The surface this binder covers is one face of a small, CheY-like chemotaxis protein from Nitrosopumilus. It combines an oily helix, a nearby loop and the start of the last helix. CheY-family proteins are response regulators that relay signals in chemotaxis.

Target sequence: MNKKGTILVADDDSAVLDTTSTLLELFGFDVVQARNGLETISKYKEHKPGLVFLDVKMPKLDGYRTFFEIEKEFPDAKIIFMTAHADYSEWQKAKSKNALELIEKPYSAEKLKELAKKFYAKK

On the target, the first helix offers A15, V16, T19, T20, T22, L23, L26 and F27, with E25 adding a negative charge. Beside it lie the loop K105, P106, Y107 and S108 and the helix residues A109, E110, L112 and K113. M1, N2, D11 and D13 complete the site.

The binder is a 77-residue minibinder, and helices 1 and 2 carry all the positions of interest below except one.

Starting binder: RRRRRRSEEEEEEEEERERRRRTREGLLPQILEIFEAVFEKQEGENSEETEELLRKFKKLIREYRREIEEDEEAERQ

Folding the sequences together gives this model.
Amino acid sequence: MNKKGTILVADDDSAVLDTTSTLLELFGFDVVQARNGLETISKYKEHKPGLVFLDVKMPKLDGYRTFFEIEKEFPDAKIIFMTAHADYSEWQKAKSKNALELIEKPYSAEKLKELAKKFYAKK
Amino acid sequence: RRRRRRSEEEEEEEEERERRRRTREGLLPQILEIFEAVFEKQEGENSEETEELLRKFKKLIREYRREIEEDEEAERQ
């Protein structure tokens, strides 16, 4: 796997965050972590990642609100949602603003690799 | 004669590469199992068990990564 860009992983579950980040690093990506929606926005502005895996249920600012705040300033942001429960109404709004996918938890390592390879945009 | 020596070295390198591949194939299912197990643990009261899972996960990942790096280095030479 070649040197790549940066993927941002946002999840308030530290175990999920750590394992997902480690797998993405194994797949050849640099990873930036965020533990809540406000931190996600800050890290996005700082690192300008080529892809974001964004948990929906997070403290302070949930994933959908986080997406819309990022989209306002960065309409080309590449964001994939991860959720234990699909919220069809919020997802449809995000989809209309070019959110890439909605993935249900739990997801396999193979699914994670597939999504990263398919959707990562070179900077 | 040099051809025979070179052939023996190539055979040994192929056997080593094959052994590393088998090692990785043995590690991968364990890594995937722990990854999925993390989703089934609740945070908080069970954090000690989660920390142990994470420790095992990171150890297996280091071993897996080491085998890949050794393969890449051998091919470079």

Everything said here about binding is computed, structures and outcomes alike; nothing has been measured at the bench. The starting design has no reliably predicted placement on the target, so its contacts can't be described. Each mutant is compared with the current lead, which at first is this start.

The first mutant is Y64F, on helix 2. It binds the target worse, probably. The mutation removes a hydroxyl and keeps the ring, but neither version gets a trustworthy placement, so contacts can't explain the drop. Y64 stays.

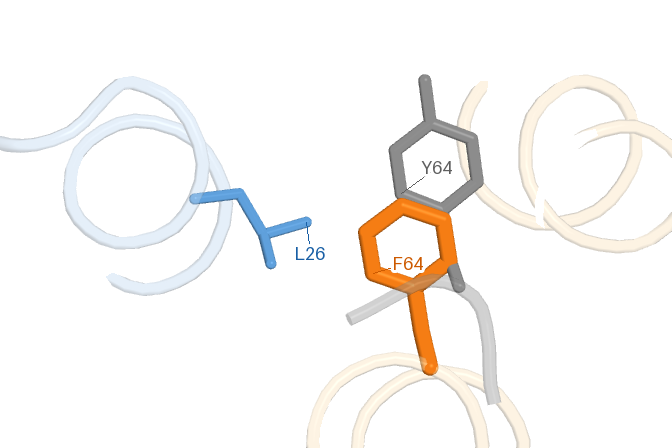
Close-up of Y64F, with the old side chain in gray, the new one in orange and the target's L26 in blue. Here and below, any dashes link polar atoms that lie close in one sampled model; some don't hold up in repeat predictions, and the text doesn't count them.

Next is L32S, on helix 1. In this mutant, the binder's predicted hold on the target is far stronger. S32's side chain hydrogen-bonds to the backbone of the target's A109 and also touches that residue. Leucine has no group for such a bond, which may be why the small polar residue suits this spot. L32S is carried forward into the current lead.

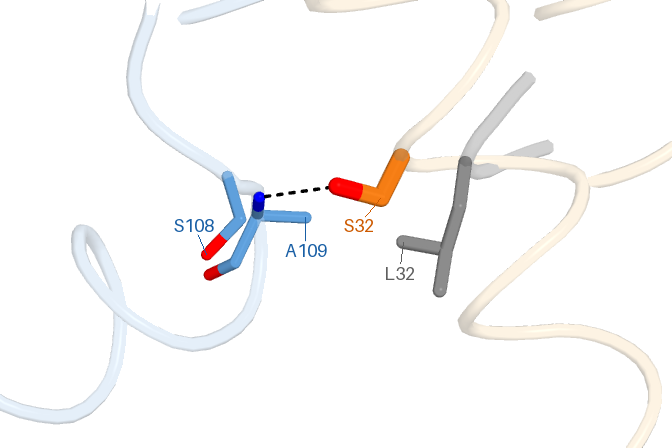
Close-up of L32S beside the target's S108 and A109.

Now S32M+T50S+F57M, one mutation on helix 1 and two on helix 2. It would seem that this leaves predicted affinity for the target far lower. In the lead, S32 bonds to A109, T50 only grazes A15, and F57 lies against T19, T22 and L23. The mutant has no dependable placement. Methionine can't replace serine's hydrogen bond, a plausible part of the loss, but the three mutations aren't separated. The lead stands.

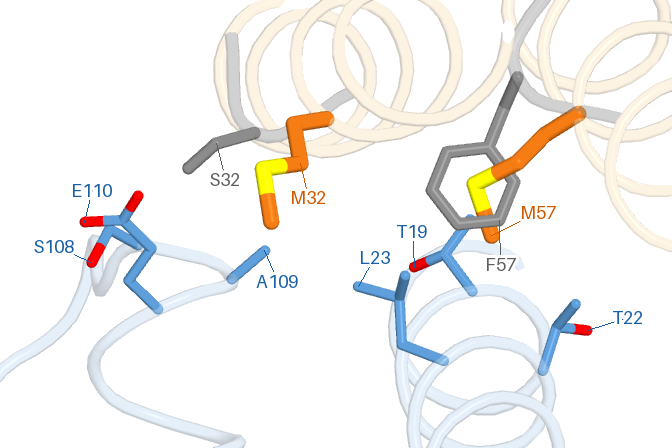
Close-up of S32M and F57M with the target's T19, T22, L23, S108, A109 and E110.

S32I+F35I+F57N again touches both helices. For this mutant, the predicted binding affinity declines sharply. Before the change, F35 sits among T19, T20, L23, Y107, S108 and A109, with S32 and F57 placed as above. Afterwards no reliable placement remains. Losing two aromatic rings and the serine hydroxyl together could well strip the interface, though no single mutation can be blamed. The lead is unchanged.

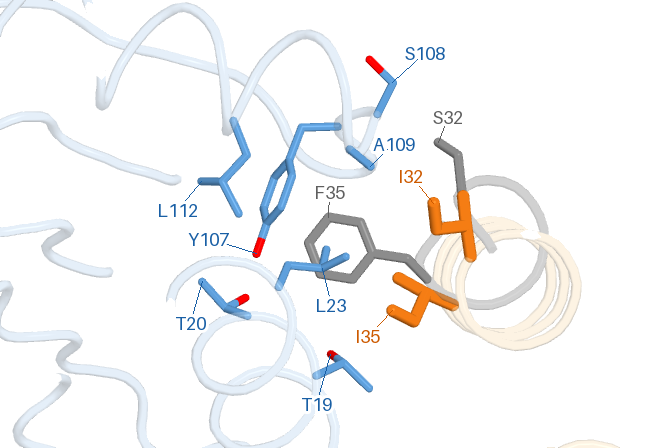
Close-up of S32I and F35I with the target's T19, T20, L23, Y107, S108, A109 and L112.

E36D+F39W changes two helix 1 residues facing the target's loop. This mutant binds the target far worse, probably. E36 had rested on P106, Y107 and S108, and F39 on V16, K105, P106 and Y107; the mutant has no credible placement. Tryptophan's extra bulk may be hard to fit there, but the shorter aspartate is an equally open suspect. Neither mutation is kept.

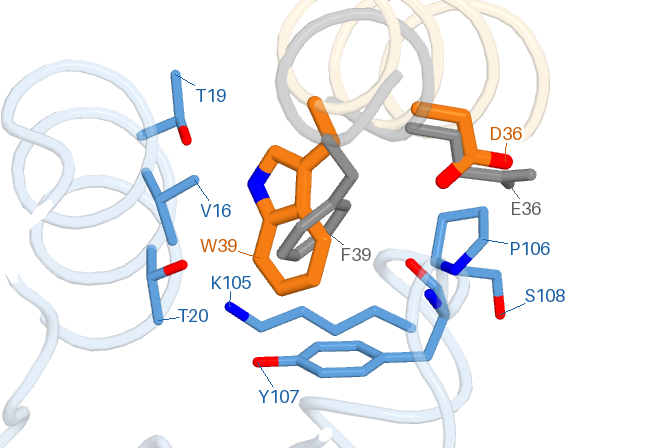
Close-up of E36D and F39W with the target's V16, T19, T20, K105, P106, Y107 and S108.

F35R, alone, puts a long positive side chain on helix 1 where a phenylalanine was. In this mutant, the binder's predicted hold on the target is unchanged. R35 still touches T19, L23 and Y107, and it hydrogen-bonds with T19, T20 and Y107. Meanwhile S32 loses its packing on A109, and E36 its contacts with Y107 and S108. The new polar bonds probably offset the lost packing. F35 stays in the lead.

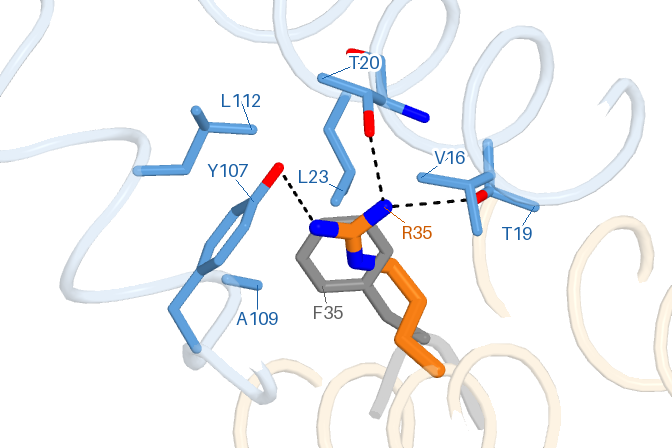
Close-up of F35R with the target's V16, T19, T20, L23, Y107, A109 and L112.

E9G+E43F+I61S follows, with two mutations on helix 1 and one on helix 2. It would seem that this leaves predicted affinity for the target higher. Residues 9 and 43 have no steady contact before or after. I61 lay against T22, while S61 just brushes T22 and L26. E72 gains contact with M1, and E36 loses P106. These contacts don't explain the gain, and the three mutations aren't isolated. All three join the current lead.

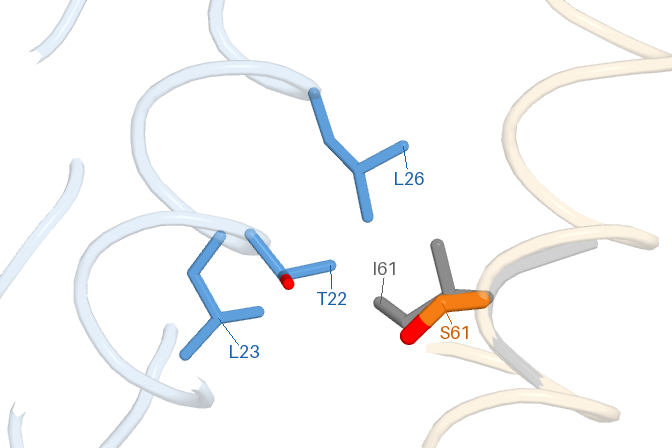
Close-up of I61S with the target's T22, L23 and L26.

E36N+L54F+E72L spans both helices. For this mutant, the predicted binding affinity declines sharply. N36 keeps S108, loses Y107, and gains hydrogen bonds to A109's backbone and to E110, while S32 loses both its bond and its packing at A109. F54 moves from A15 to T19. L72 can't replace E72's hydrogen bond to M1's backbone, which may contribute, but the three changes are entangled. The lead stands.

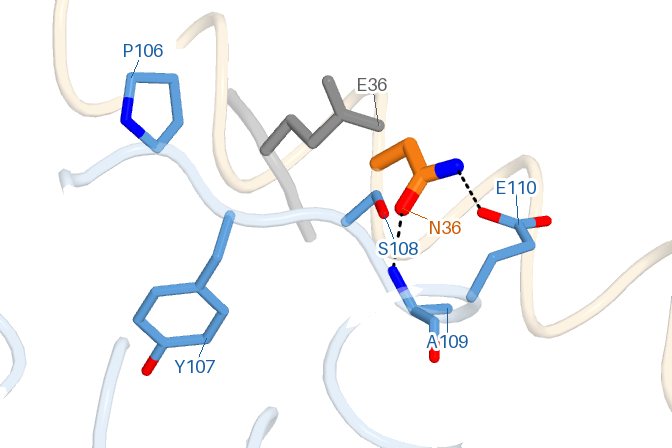
Close-up of E36N with the target's P106, Y107, S108, A109 and E110.

F39Y+R65I+E72K changes one residue on helix 1 and two on helix 2. This mutant binds the target far worse, probably. F39 had covered V16, K105, P106 and Y107, R65 had lain on L26, and E72 had bonded to M1's backbone. No reliable placement survives. Reversing the charge at 72 may hurt, but the combination can't show which mutation matters most. None is kept.

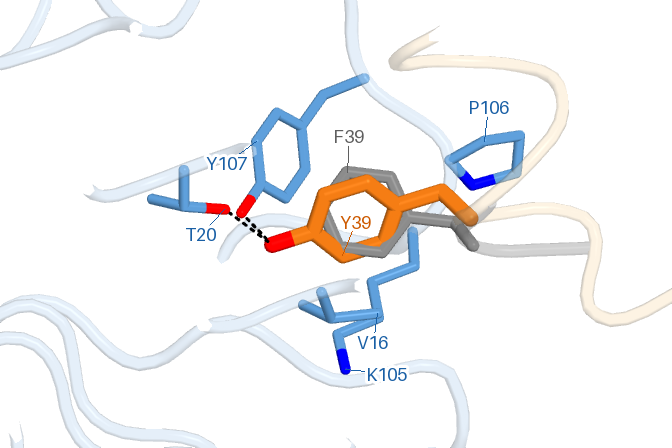
Close-up of F39Y with the target's V16, T20, K105, P106 and Y107.

E36D comes back alone. In this mutant, the binder's predicted hold on the target is far weaker. D36 keeps S108, loses Y107, and bonds to A109's backbone. The binder shifts, S32 loses its contacts with A109, and V38 leaves A15, despite new contacts from L28 and I31 to L26 and from F43 to K105. The shorter acid probably can't span the same stretch of loop. E36 stays.

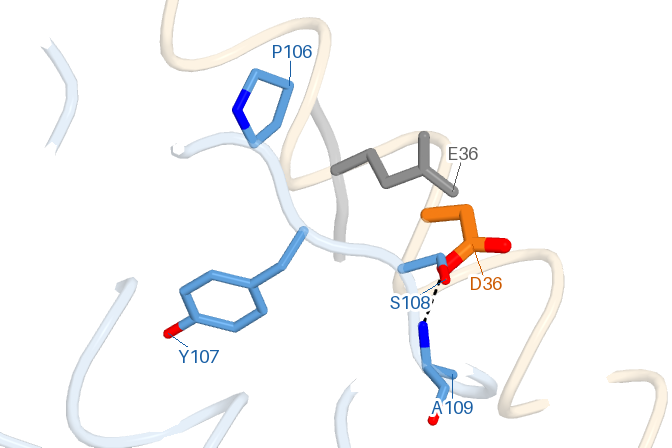
Close-up of E36D with the target's P106, Y107, S108 and A109.

F39M+E75D places one mutation on helix 1 and one on helix 2. It would seem that this leaves predicted affinity for the target higher. M39 touches the same V16, K105, P106 and Y107 as F39 did, and E36 regains P106. Residue 75 has no steady contact either way. Methionine is oily and flexible, so it may fit this mixed patch well, though E75D's share is unknown. Both mutations enter the current lead.

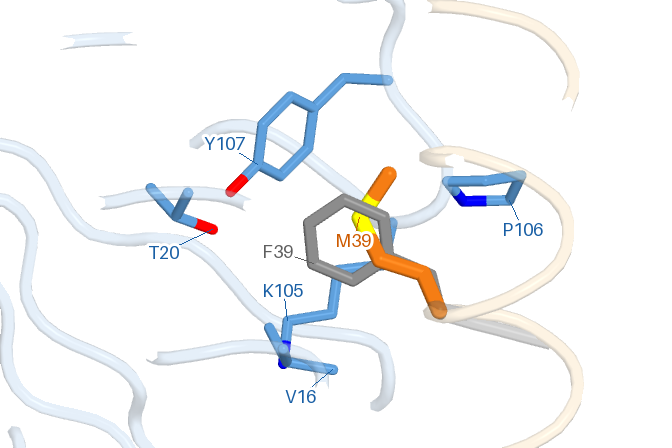
Close-up of F39M with the target's V16, T20, K105, P106 and Y107.

E36D+A74L pairs the shorter acid on helix 1 with a larger oily residue on helix 2. For this mutant, the predicted binding affinity declines sharply. D36 loses P106 and Y107 and bonds to A109's backbone; S32 and L28 both lose A109. R65 gains a salt bridge with E25, evidently not enough to compensate. L74 makes no steady contact, so its effect is unclear. The lead is unchanged.

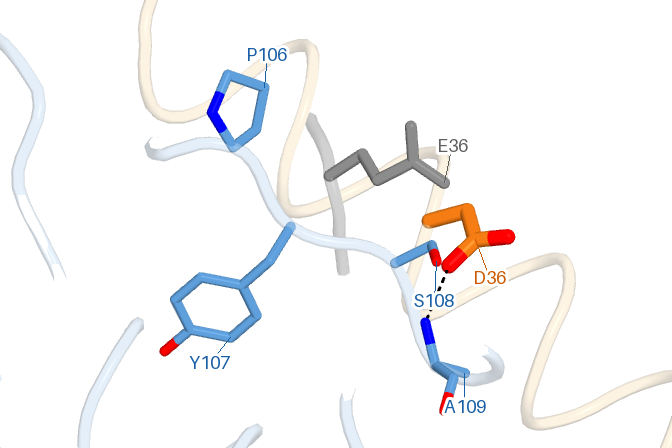
Close-up of E36D, from the mutant that also carries A74L, with the target's P106, Y107, S108 and A109.

E36D+Q42H keeps both changes on helix 1. This mutant binds the target about equally, probably. The same losses appear at D36, S32 and L28. H42, however, hydrogen-bonds with D13 and touches A15, where Q42 had touched D13 and V16. That polar bond may offset some of the damage, but E36D isn't tested alone in this lead. Neither mutation is carried forward.

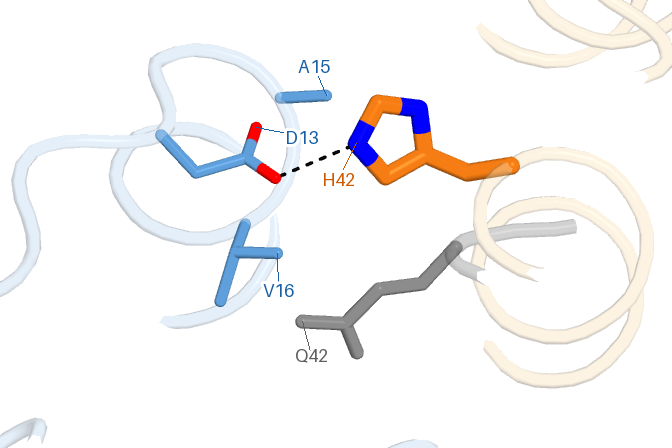
Close-up of Q42H with the target's D13, A15 and V16, the old binder laid onto the new pose.

R1S+Y64F alters the binder's first loop residue and helix 2. In this mutant, the binder's predicted hold on the target is unchanged. Residue 1 has no steady contact, and F64 touches L26 just as Y64 does. The ring probably supplies most of that contact, with the hydroxyl adding little here. The lead stays as it was.

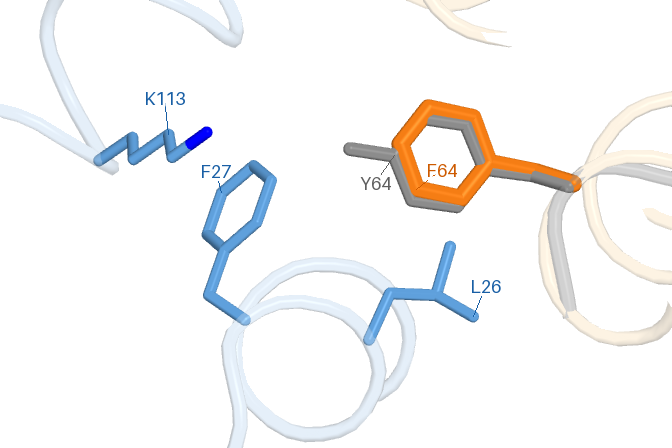
Close-up of Y64F, from the mutant that also carries R1S, with the target's L26, F27 and K113.

A37V+E40T+Y64F makes two changes on helix 1 and one on helix 2. It would seem that this leaves predicted affinity for the target where it was. T40 still touches P106, F64 still touches L26, and residue 37 has no steady contact. E45 now sits near D13, a pairing of like charges, but with no visible net cost. None of the three is kept.

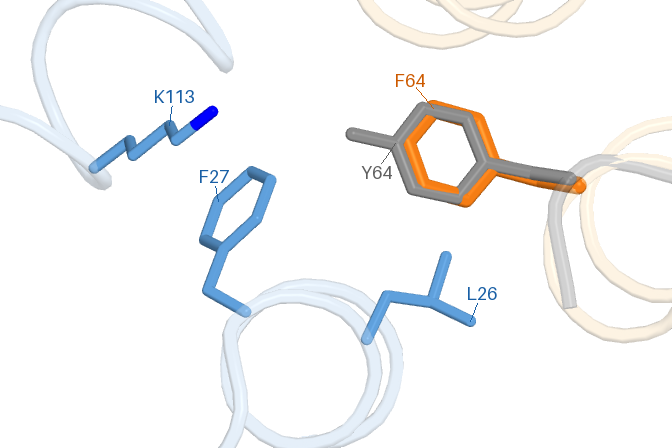
Close-up of Y64F, from the mutant that also carries A37V and E40T, with the target's L26, F27 and K113.

Q42H+E52K+Y64F changes helix 1 once and helix 2 twice. For this mutant, the predicted binding affinity declines sharply. H42 again bonds with D13, F64 keeps L26, and R65 gains a salt bridge with E25. Yet S32 loses its bond to A109, and L28 loses F27 and A109. Those losses may matter, but what causes them is unclear, since K52 has no steady contact. The lead stands.

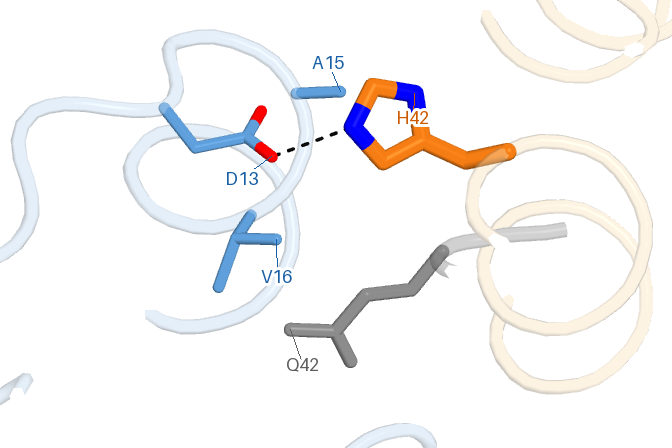
Close-up of Q42H, from the mutant that also carries E52K and Y64F, with the target's D13, A15 and V16, the old binder laid onto the new pose.

The overall best is therefore the start plus L32S, E9G, E43F, I61S, F39M and E75D. It is predicted to bind far better than the start, with a confidently modelled interface.

Final binder: RRRRRRSEGEEEEEEERERRRRTREGLLPQISEIFEAVMEKQFGENSEETEELLRKFKKLSREYRREIEEDEEADRQ

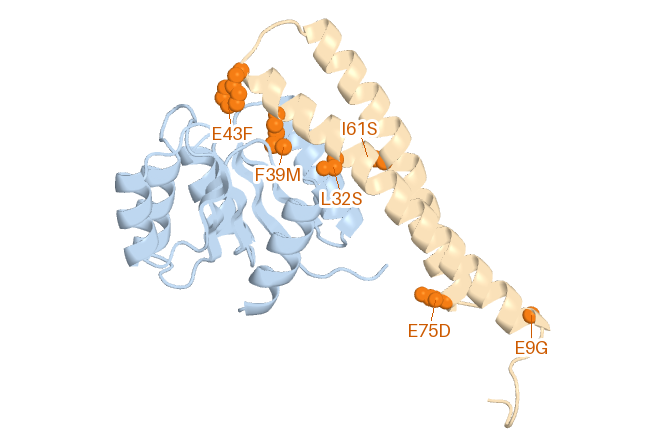
The whole final complex, with the target in pale blue, the binder in pale orange and the side chains that differ from the start as orange spheres.

So what does this target want from a binder? The predictions favor a small hydroxyl side chain at 32, bonding to A109's backbone; leucine does far worse there, and isoleucine and methionine appear only in failing combinations. At 35, a phenylalanine among T19, T20, L23 and Y107 works, and arginine does about as well. At 36, glutamate is the safer choice for the P106–S108 loop: aspartate alone is far worse in an earlier lead, though it breaks even alongside Q42H. At 39, an oily side chain suits V16, P106 and Y107. Methionine arrives with a gain, while tryptophan and tyrosine appear only in losing groups.

On helix 2, F57 covers T19, T22 and L23, and the combinations replacing it fail. An aromatic ring at 64 meets L26, with tyrosine the cautious pick, because phenylalanine alone is worse in the start but neutral in two later combinations. Keeping E72 near M1 also looks prudent, since both groups that replace it lose badly. Above all, be wary of changes that cost S32 its bond to A109: that loss accompanies several large predicted declines, though the E36D+Q42H mutant shows it isn't always decisive.